# Fitting a nanobody to the VWFC domain of Sog

A phenylalanine sits on a loop just after two consecutive prolines, the most distinctive residue of this site on the VWFC domain of Drosophila melanogaster Sog, a dorsal-ventral patterning protein.

Target sequence: TECQFGKVLRELGSTWYADLGPPFGVMYCIKCECVAIPKKRRIVARVQCRNIKNECPPAKCDDPISLPGKCCKTCP

Starting nanobody: ELQLVESGGGLVQAGGSLTVSCAASGFTFSSYIMGWSRQAPGKERELVAGIATGDDANYADTVKGRFTISRDNAKNTLYLQMNSLKPEDTAMYYCARLDLPRLRGYGDWDYWGQGTQVTVSG

Structure prediction before any mutation:
């Protein structure tokens, strides 16, 4: 009961950021999860991905910045 | 029914500019990562630009600084502004979408359109 994402096996409950390959690479606002889905006779593992940008907390400063490897803007 | 319809291609001189558009229907446009690919005769299709939400654009190195991808979610339309065009940009341009809930790895882009031809003469 594992998910396959590209060539990589992912454990149930694990999360990662989508790597879309060149030219895009890892998209830090695209979060993926391996979830258990009940089916008729068994549990099936399935990858679900979503855009998490609208889950970012509001910044508490006038000029928040984007850092490499981060989806949400931060205050310096 | 899912449709992606590209338009706006044409013949342009090297150094010129052109905007191509992709009209989308049959799905919730704002929920998908969208992109532009191109294919020249005898070559493999290559993805040149992608956009997730408003300001999350990414570009291939061969077009970075010259091409700008954008989207208008109210009109379900994807755009590619191409500036400083070169003869090597000559290709059929296709819009593509990426289905986040069914994503299984990279390269799972969907293409449904006929494409729009861009020809750059030098």
């Amino acid at each position: 009961t594992e998910c396959q994402f590209g060539k990589v096996l992912r454990e149930l409950g694990s999360t990662w950021y989508a790597d879309l390959g060149p030219p895009f690479g890892v998209m830090y606002c695209i979060k993926c999860e391996c979830v258990a889905i009940p089916k008729k006779r068994r549990i099936v593992a399935r990858v679900q991905c979503r855009n998490i940008k609208n889950e970012c907390p509001p910044a508490k400063c006038d000029d928040p910045i984007s850092l490499p490897g981060k989806c949400c803007k931060t205050c310096p | 029914e899912l449709q992606l319809v590209e338009s706006g291609g044409g013949l342009v001189q090297a150094g010129g500019s052109l905007t191509v558009s992709c009209a989308a229907s049959g799905f919730t446009f704002s929920s998908y990562i969208m992109g532009w690919s191109r294919q020249a005769p005898g070559k493999e299709r290559e993805l040149v630009a992608g956009i997730a939400t408003g300001d999350d654009a990414n570009y291939a190195d061969t077009v970075k600084g010259r091409f700008t991808i954008s989207r208008d979610n109210a009109k379900n339309t994807l755009y590619l502004q191409m500036n400083s065009l070169k003869p090597e940009d000559t290709a059929m341009y296709y819009c593509a979408r990426l289905d986040l809930p069914r994503l299984r790895g990279y390269g799972d882009w969907d293409y449904w359109g006929q494409g729009t031809q861009v020809t750059v003469s030098g």

All structures and binding effects here are computed estimates that only experiments could confirm. Numbering runs sequentially along each chain, without an antibody scheme. Every change is to the nanobody, and each round builds on the best design so far, the current lead.

## The CDR2 and CDR3 loops

Q: The starting nanobody has no reliable placement on Sog, so its contacts are unknown. What does p.Thr53Tyr/p.Pro101Val/p.Gly105Phe do?

A: Predicted binding stays about level, and the start remains the current lead. An extra aromatic ring in each loop leaves the placement unresolved.

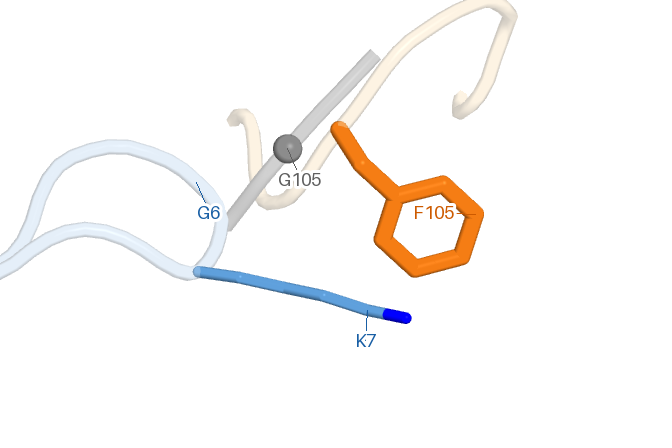
The p.Gly105Phe change near Sog Gly6 and Lys7, with the old binder overlaid on the new pose; old side chains are gray, new ones orange and target residues blue. Here and below, any dashes link polar atoms that lie close in one sampled model; the text follows the consensus of the predictions, so the two can differ.

Q: What about p.Thr53Leu alone, making this small polar CDR2 residue hydrophobic?

A: It is expected to make little difference and is dropped. There is still no dependable pose to interpret.

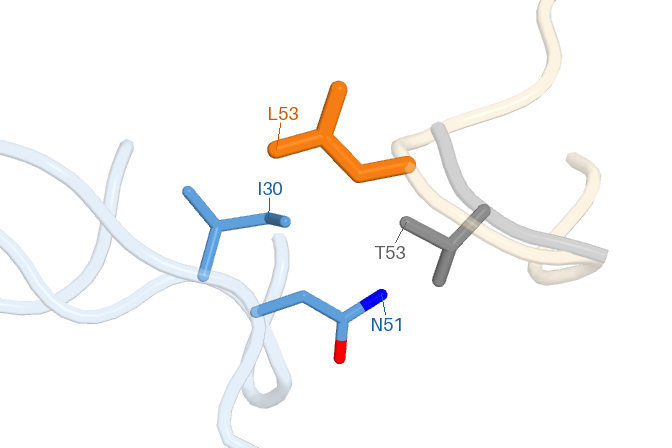
The p.Thr53Leu change near Sog Ile30 and Asn51, with the old binder overlaid.

Q: How does p.Ala52Tyr/p.Thr53Ser/p.Trp109Tyr fare, with a ring added to CDR2 and a smaller one in CDR3?

A: Neither gain nor loss is predicted. The placement remains uncertain, and the start stays.

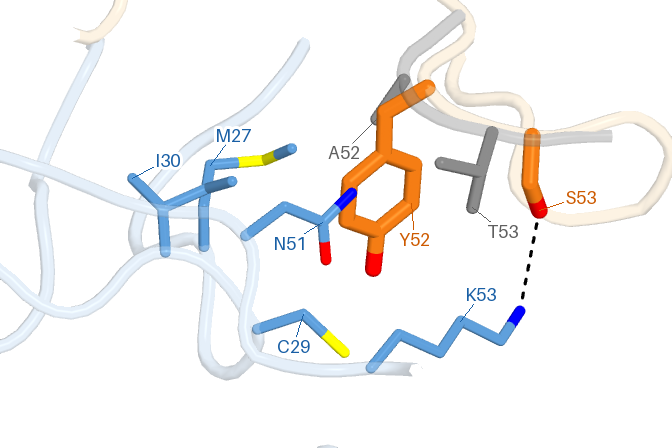
The p.Ala52Tyr/p.Thr53Ser changes near Sog Met27, Ile30 and Asn51.

Q: What happens with p.Ala52Leu/p.Leu103Phe/p.Tyr106Pro, again spanning both loops?

A: The trio is predicted to boost binding and becomes the current lead. A pose emerges with Leu52 against Sog Met27 and Pro106 grazing Sog Leu20. Phe103 lies against Sog Phe5, Gly6 and Leu20, forming a backbone hydrogen bond with that glycine. Covering hydrophobic surface probably helps, though no single change can claim the credit.

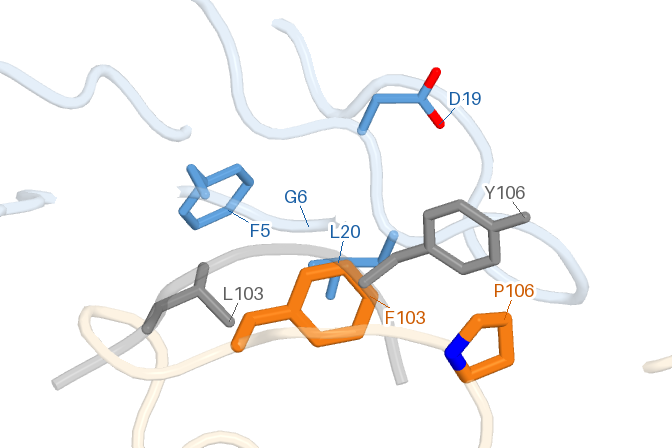
The p.Leu103Phe/p.Tyr106Pro changes near Sog Phe5, Gly6 and Leu20, with the old binder overlaid.

## Around Sog Phe5, Leu20 and Phe24

Q: Leu52 and Phe103 sit as just described, while Pro101 rests on Sog Val47. What follows from p.Leu52Ala/p.Pro101Lys/p.Phe103Tyr?

A: Binding is predicted to hold steady, so the current lead stays. Tyr103 keeps the ring's contacts and adds a hydrogen bond to Sog Leu20's backbone, while positions 52 and 101 loosen their hold. These effects may cancel.

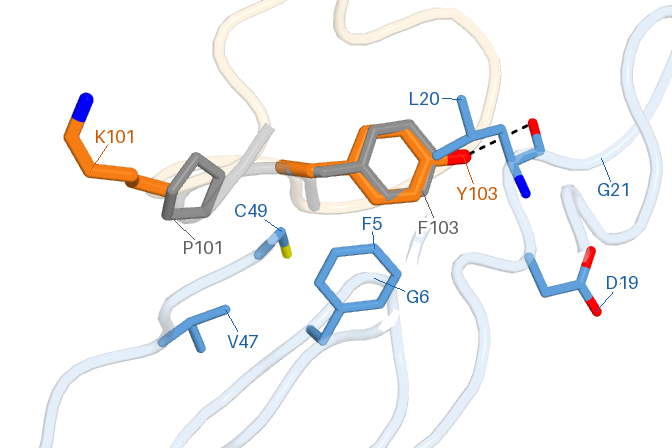
The p.Phe103Tyr/p.Pro101Lys changes near Sog Phe5, Leu20 and Val47.

Q: Trp109 in CDR3 leans on Sog Phe24, the phenylalanine after the prolines. What does p.Trp109Ile do?

A: This change is predicted to impair binding and is discarded. The nanobody can no longer be placed reliably, suggesting that isoleucine cannot replace tryptophan's broad face against the target ring.

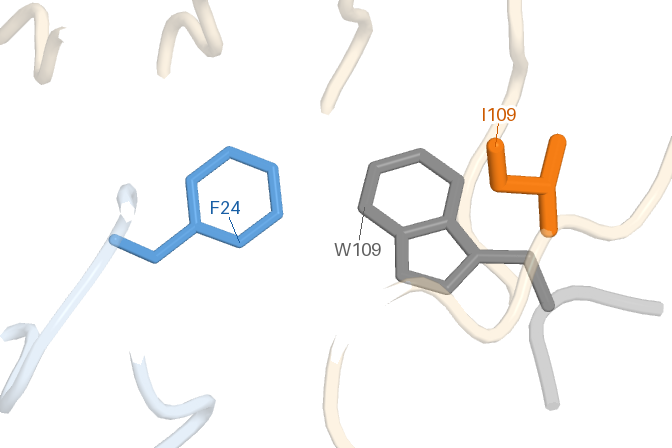
The p.Trp109Ile change beside Sog Phe24.

Q: Leu52 meets Sog Met27, Pro101 meets Sog Val47, and Pro106 brushes Sog Leu20. How about p.Leu52Ala/p.Pro101Arg/p.Pro106Tyr?

A: The prediction hardly moves, and the set is left behind. Tyr106 spreads across Sog Leu20, Gly21 and Pro22 as contacts at 52 and 101 fade. Two starting residues return without apparent cost, hinting that Phe103 matters in the earlier gain, although Arg101 complicates the comparison.

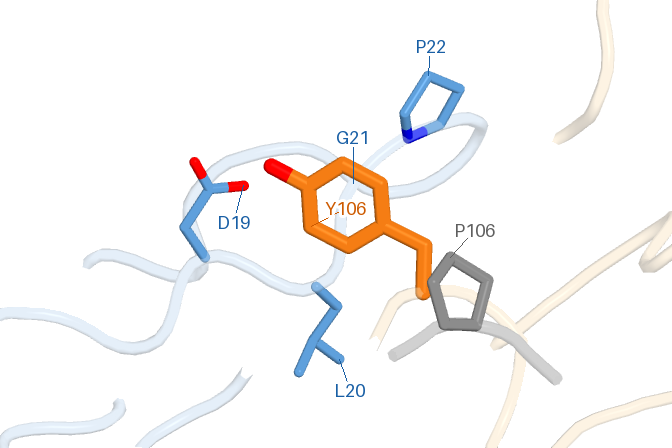
The p.Pro106Tyr change near Sog Leu20, Gly21 and Pro22.

Q: In CDR2, Asn58 contacts Sog Phe24 and Tyr59 skims Sog Pro23; in CDR3, Phe103 covers Sog Phe5, Gly6 and Leu20. What comes of p.Asn58His/p.Tyr59Ile/p.Phe103Ser?

A: A predicted tie leaves the current lead in place. Ser103 makes only glancing contacts, but His58 reaches Sog Pro23, Phe24 and Met27, and CDR3 finds new backbone hydrogen bonds to Sog Cys49 and Gly6. These may compensate for the missing ring.

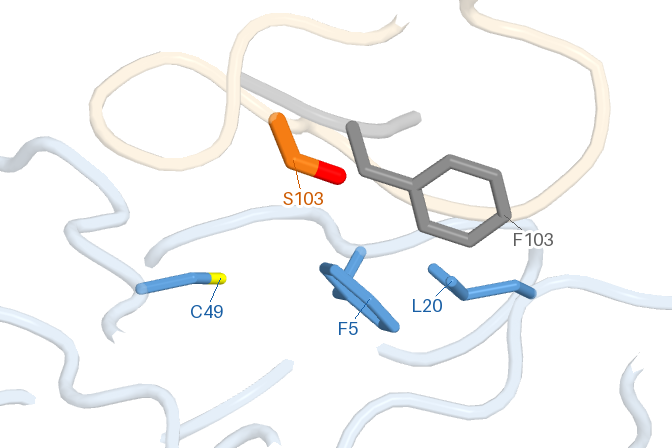
The p.Phe103Ser change near Sog Phe5, Leu20 and Cys49, with the old binder overlaid.

Q: Leu98 in CDR3 sits against Sog Leu20. What is the effect of its isomer, in p.Leu98Ile?

A: The result is a predicted loss, so leucine stays. Ile98 has no consistent target contact, and nearby Leu100 loses Sog Phe5. Branching closer to the backbone probably spoils the fit despite similar hydrophobicity.

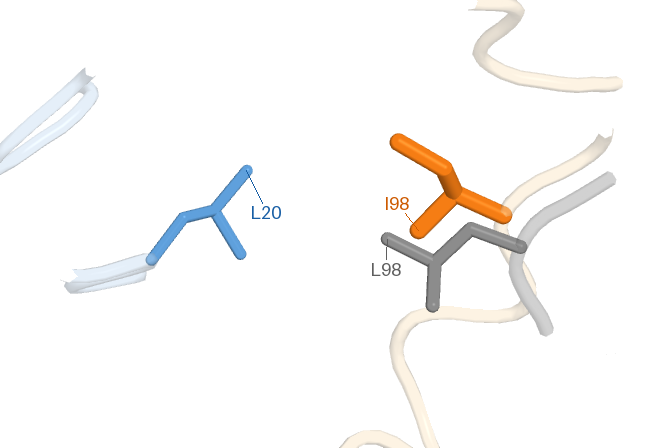
The p.Leu98Ile change beside Sog Leu20.

Q: Gly50 grazes Sog Phe24, Leu100 nestles among Sog Phe5, Ala18, Ile30 and Cys49, and Phe103 covers the neighboring patch. What does p.Gly50Met/p.Leu100Tyr/p.Phe103His do?

A: It is expected to hurt and is rejected. No trustworthy pose remains. Tyrosine may crowd leucine's niche, but either of the other changes could contribute.

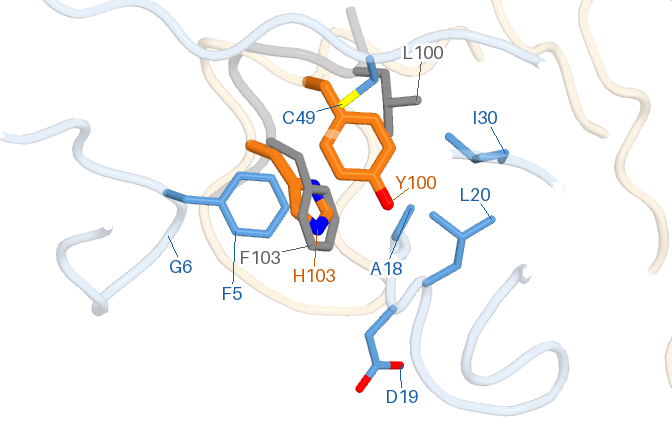
The p.Leu100Tyr/p.Phe103His changes near Sog Phe5, Leu20, Ile30 and Cys49.

## Facing Sog Phe24 and Val47

Q: Asn58 rests against Sog Phe24. What if p.Asn58Gly removes its side chain?

A: Predicted binding is much the same, and the change is not kept. Gly58 only skims Sog Pro23 and Phe24, and Arg104 lets go of Sog Gln4. Asparagine apparently contributes little here.

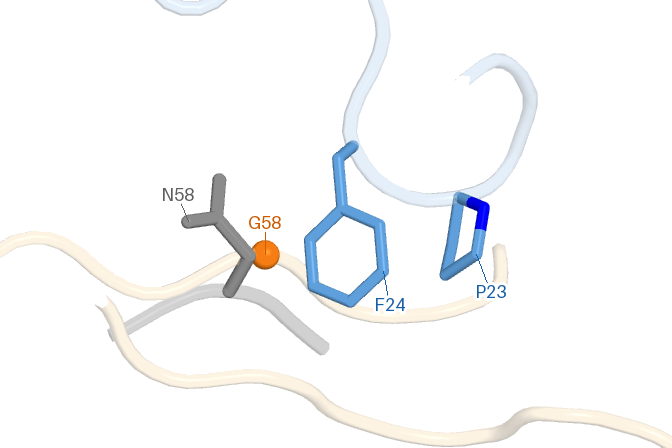
The p.Asn58Gly change near Sog Pro23 and Phe24.

Q: And p.Pro101Gly, where the proline ring meets Sog Val47?

A: No real effect is predicted, and the current lead stands. Glycine keeps just a trace of that contact, which therefore seems dispensable.

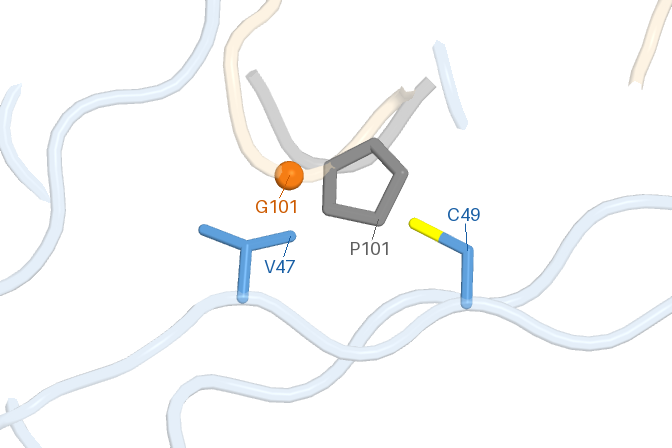
The p.Pro101Gly change near Sog Val47 and Cys49.

Q: Ala57 has no regular partner, Asn58 meets Sog Phe24, and Pro101 meets Sog Val47. How does p.Ala57Thr/p.Asn58Ile/p.Pro101Arg fare?

A: A predicted gain makes this the current lead. Ile58 contacts Sog Phe24 and Met27, while Thr57 and Arg101 have no lasting partners. The pose shifts: Leu100 trades Sog Phe5 for Sog Arg50, Pro106 gains Sog Asp19, and Leu52 leaves Sog Met27. Hydrophobic packing at 58 is a plausible cause, but this round does not isolate it.

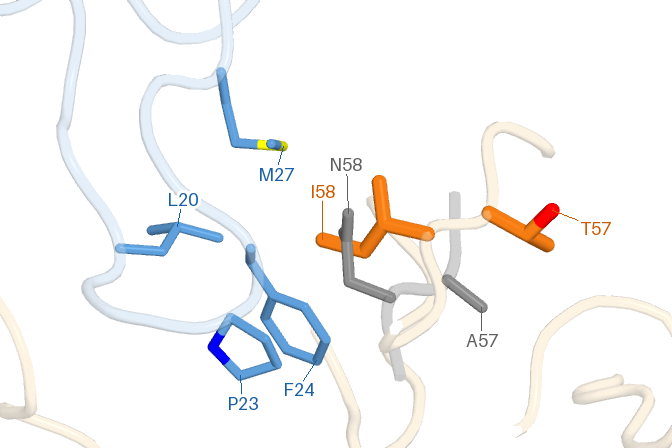
The p.Asn58Ile/p.Ala57Thr changes near Sog Leu20, Phe24 and Met27.

## Along the Sog loop and its flanks

Q: Gly50 and Tyr59 lightly touch Sog Phe24, and Leu98 now only brushes Sog Leu20. What happens with p.Gly50Val/p.Tyr59Leu/p.Leu98Tyr?

A: The set is predicted to diminish binding sharply and is dropped. Val50 and Tyr98 both press on Sog Leu20, and Tyr98 hydrogen-bonds to Sog Asp19's backbone. However, the pose moves, parting Ala60 from Sog Pro23 and breaking Thr53's hydrogen bond to Sog Asn51. Added bulk may push the surfaces out of register.

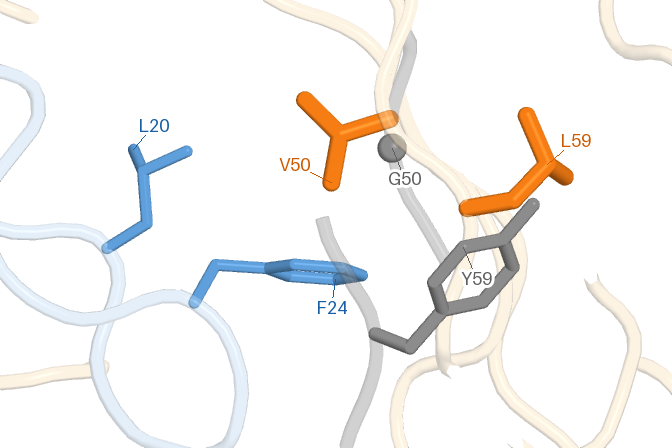
The p.Gly50Val/p.Tyr59Leu changes near Sog Leu20 and Phe24.

Q: Asp56 forms a salt bridge with Sog Lys53, Pro106 touches Sog Phe5 and Asp19, and Trp109 meets Sog Phe24. What about p.Asp56Gln/p.Pro106Asn/p.Trp109Val?

A: A large predicted loss rules this set out. Neutral Gln56 still touches the lysine but cannot pair charges, Asn106 moves to Sog Gly21 and Pro22, and Val109 loses steady contact. The missing salt bridge and aromatic packing are both likely contributors.

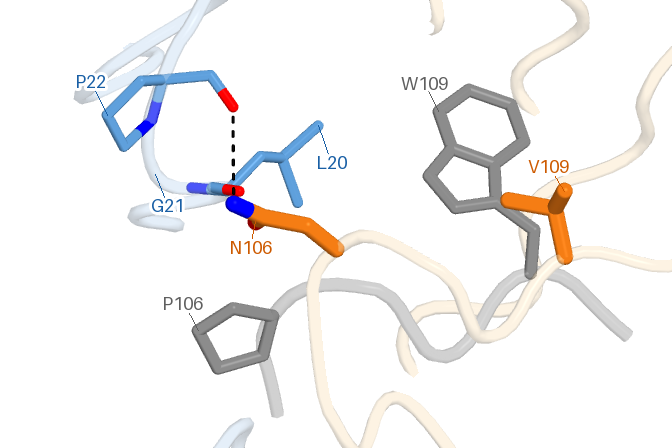
The p.Pro106Asn/p.Trp109Val changes with Sog Leu20, Gly21 and Pro22, and the old binder overlaid.

Q: Ile58 lies against Sog Phe24 and Met27. What does p.Ile58Met do?

A: It is predicted to improve binding slightly and becomes the current lead. Met58 keeps both partners and adds Sog Leu20, probably because its longer, flexible chain reaches farther across the hydrophobic patch.

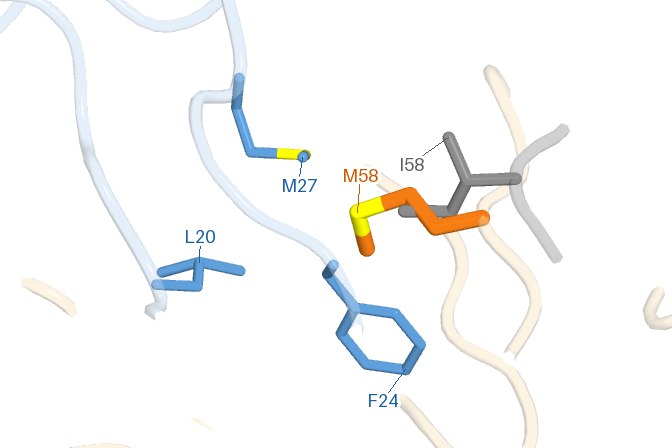
The p.Ile58Met change near Sog Leu20, Phe24 and Met27.

Q: Met58 spans that patch, Phe103 contacts Sog Phe5 and Leu20, and Arg104 skims Sog Gln4 and Gly6. What follows from p.Met58Tyr/p.Phe103Trp/p.Arg104Ser?

A: Together they are expected to hurt badly, and none is kept. Tyr58 contacts Sog Pro23 and Phe24 but gives up Sog Leu20 and Met27, while Ala60 loses Sog Pro23. Trp103 retains its predecessor's partners and adds a backbone hydrogen bond to Sog Gly6; Ser104 stays peripheral. Poorer packing around 58 may be responsible, though the changes cannot be separated.

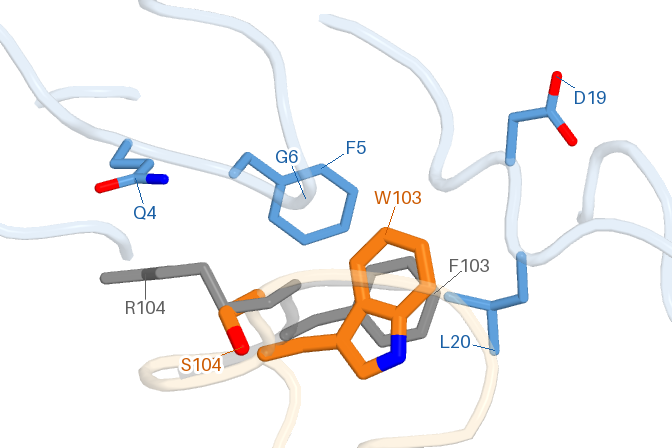
The p.Phe103Trp/p.Arg104Ser changes near Sog Gln4, Phe5, Gly6 and Leu20.

## The whole interface

The best design carries p.Ala52Leu/p.Ala57Thr/p.Asn58Met/p.Pro101Arg/p.Leu103Phe/p.Tyr106Pro. It is predicted to bind far better than the start, with moderate confidence in the modelled interface.

Final sequence: ELQLVESGGGLVQAGGSLTVSCAASGFTFSSYIMGWSRQAPGKERELVAGILTGDDTMYADTVKGRFTISRDNAKNTLYLQMNSLKPEDTAMYYCARLDLRRFRGPGDWDYWGQGTQVTVSG

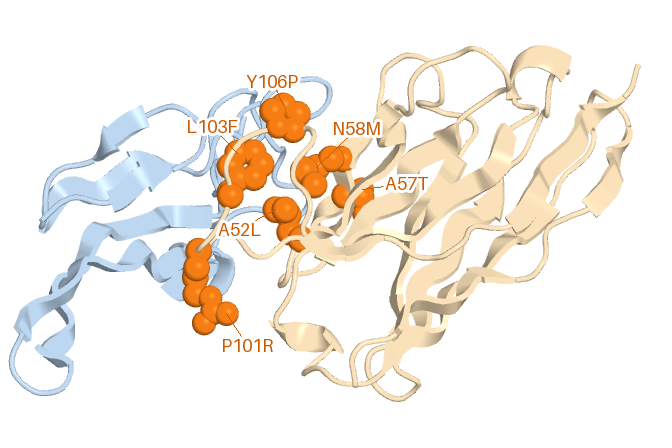
The final complex, with Sog pale blue, the nanobody pale orange and side chains that differ from the start as orange spheres.

The predictions favor hydrophobic side chains surrounding Sog Phe24: tryptophan at nanobody position 109 and a flexible methionine at 58, supported by framework Leu47 and, against Sog Pro23, Ala60. On the neighboring strands, the favored design sets Leu100 against Sog Ile30 and Cys49, Leu52 against Sog Ile30, and Phe103 against Sog Phe5. Asp56 supplies a negative charge for Sog Lys53.

Nanobody position 101 appears tolerant, and 52, 103 and 106 accept alternatives in some combinations. The predictions argue against smaller branched residues at 109 and isoleucine at 98. More tentatively, since these come from combined changes, they discourage extra bulk at 50, 98 or 100, tyrosine at 58, and removing the charge at 56.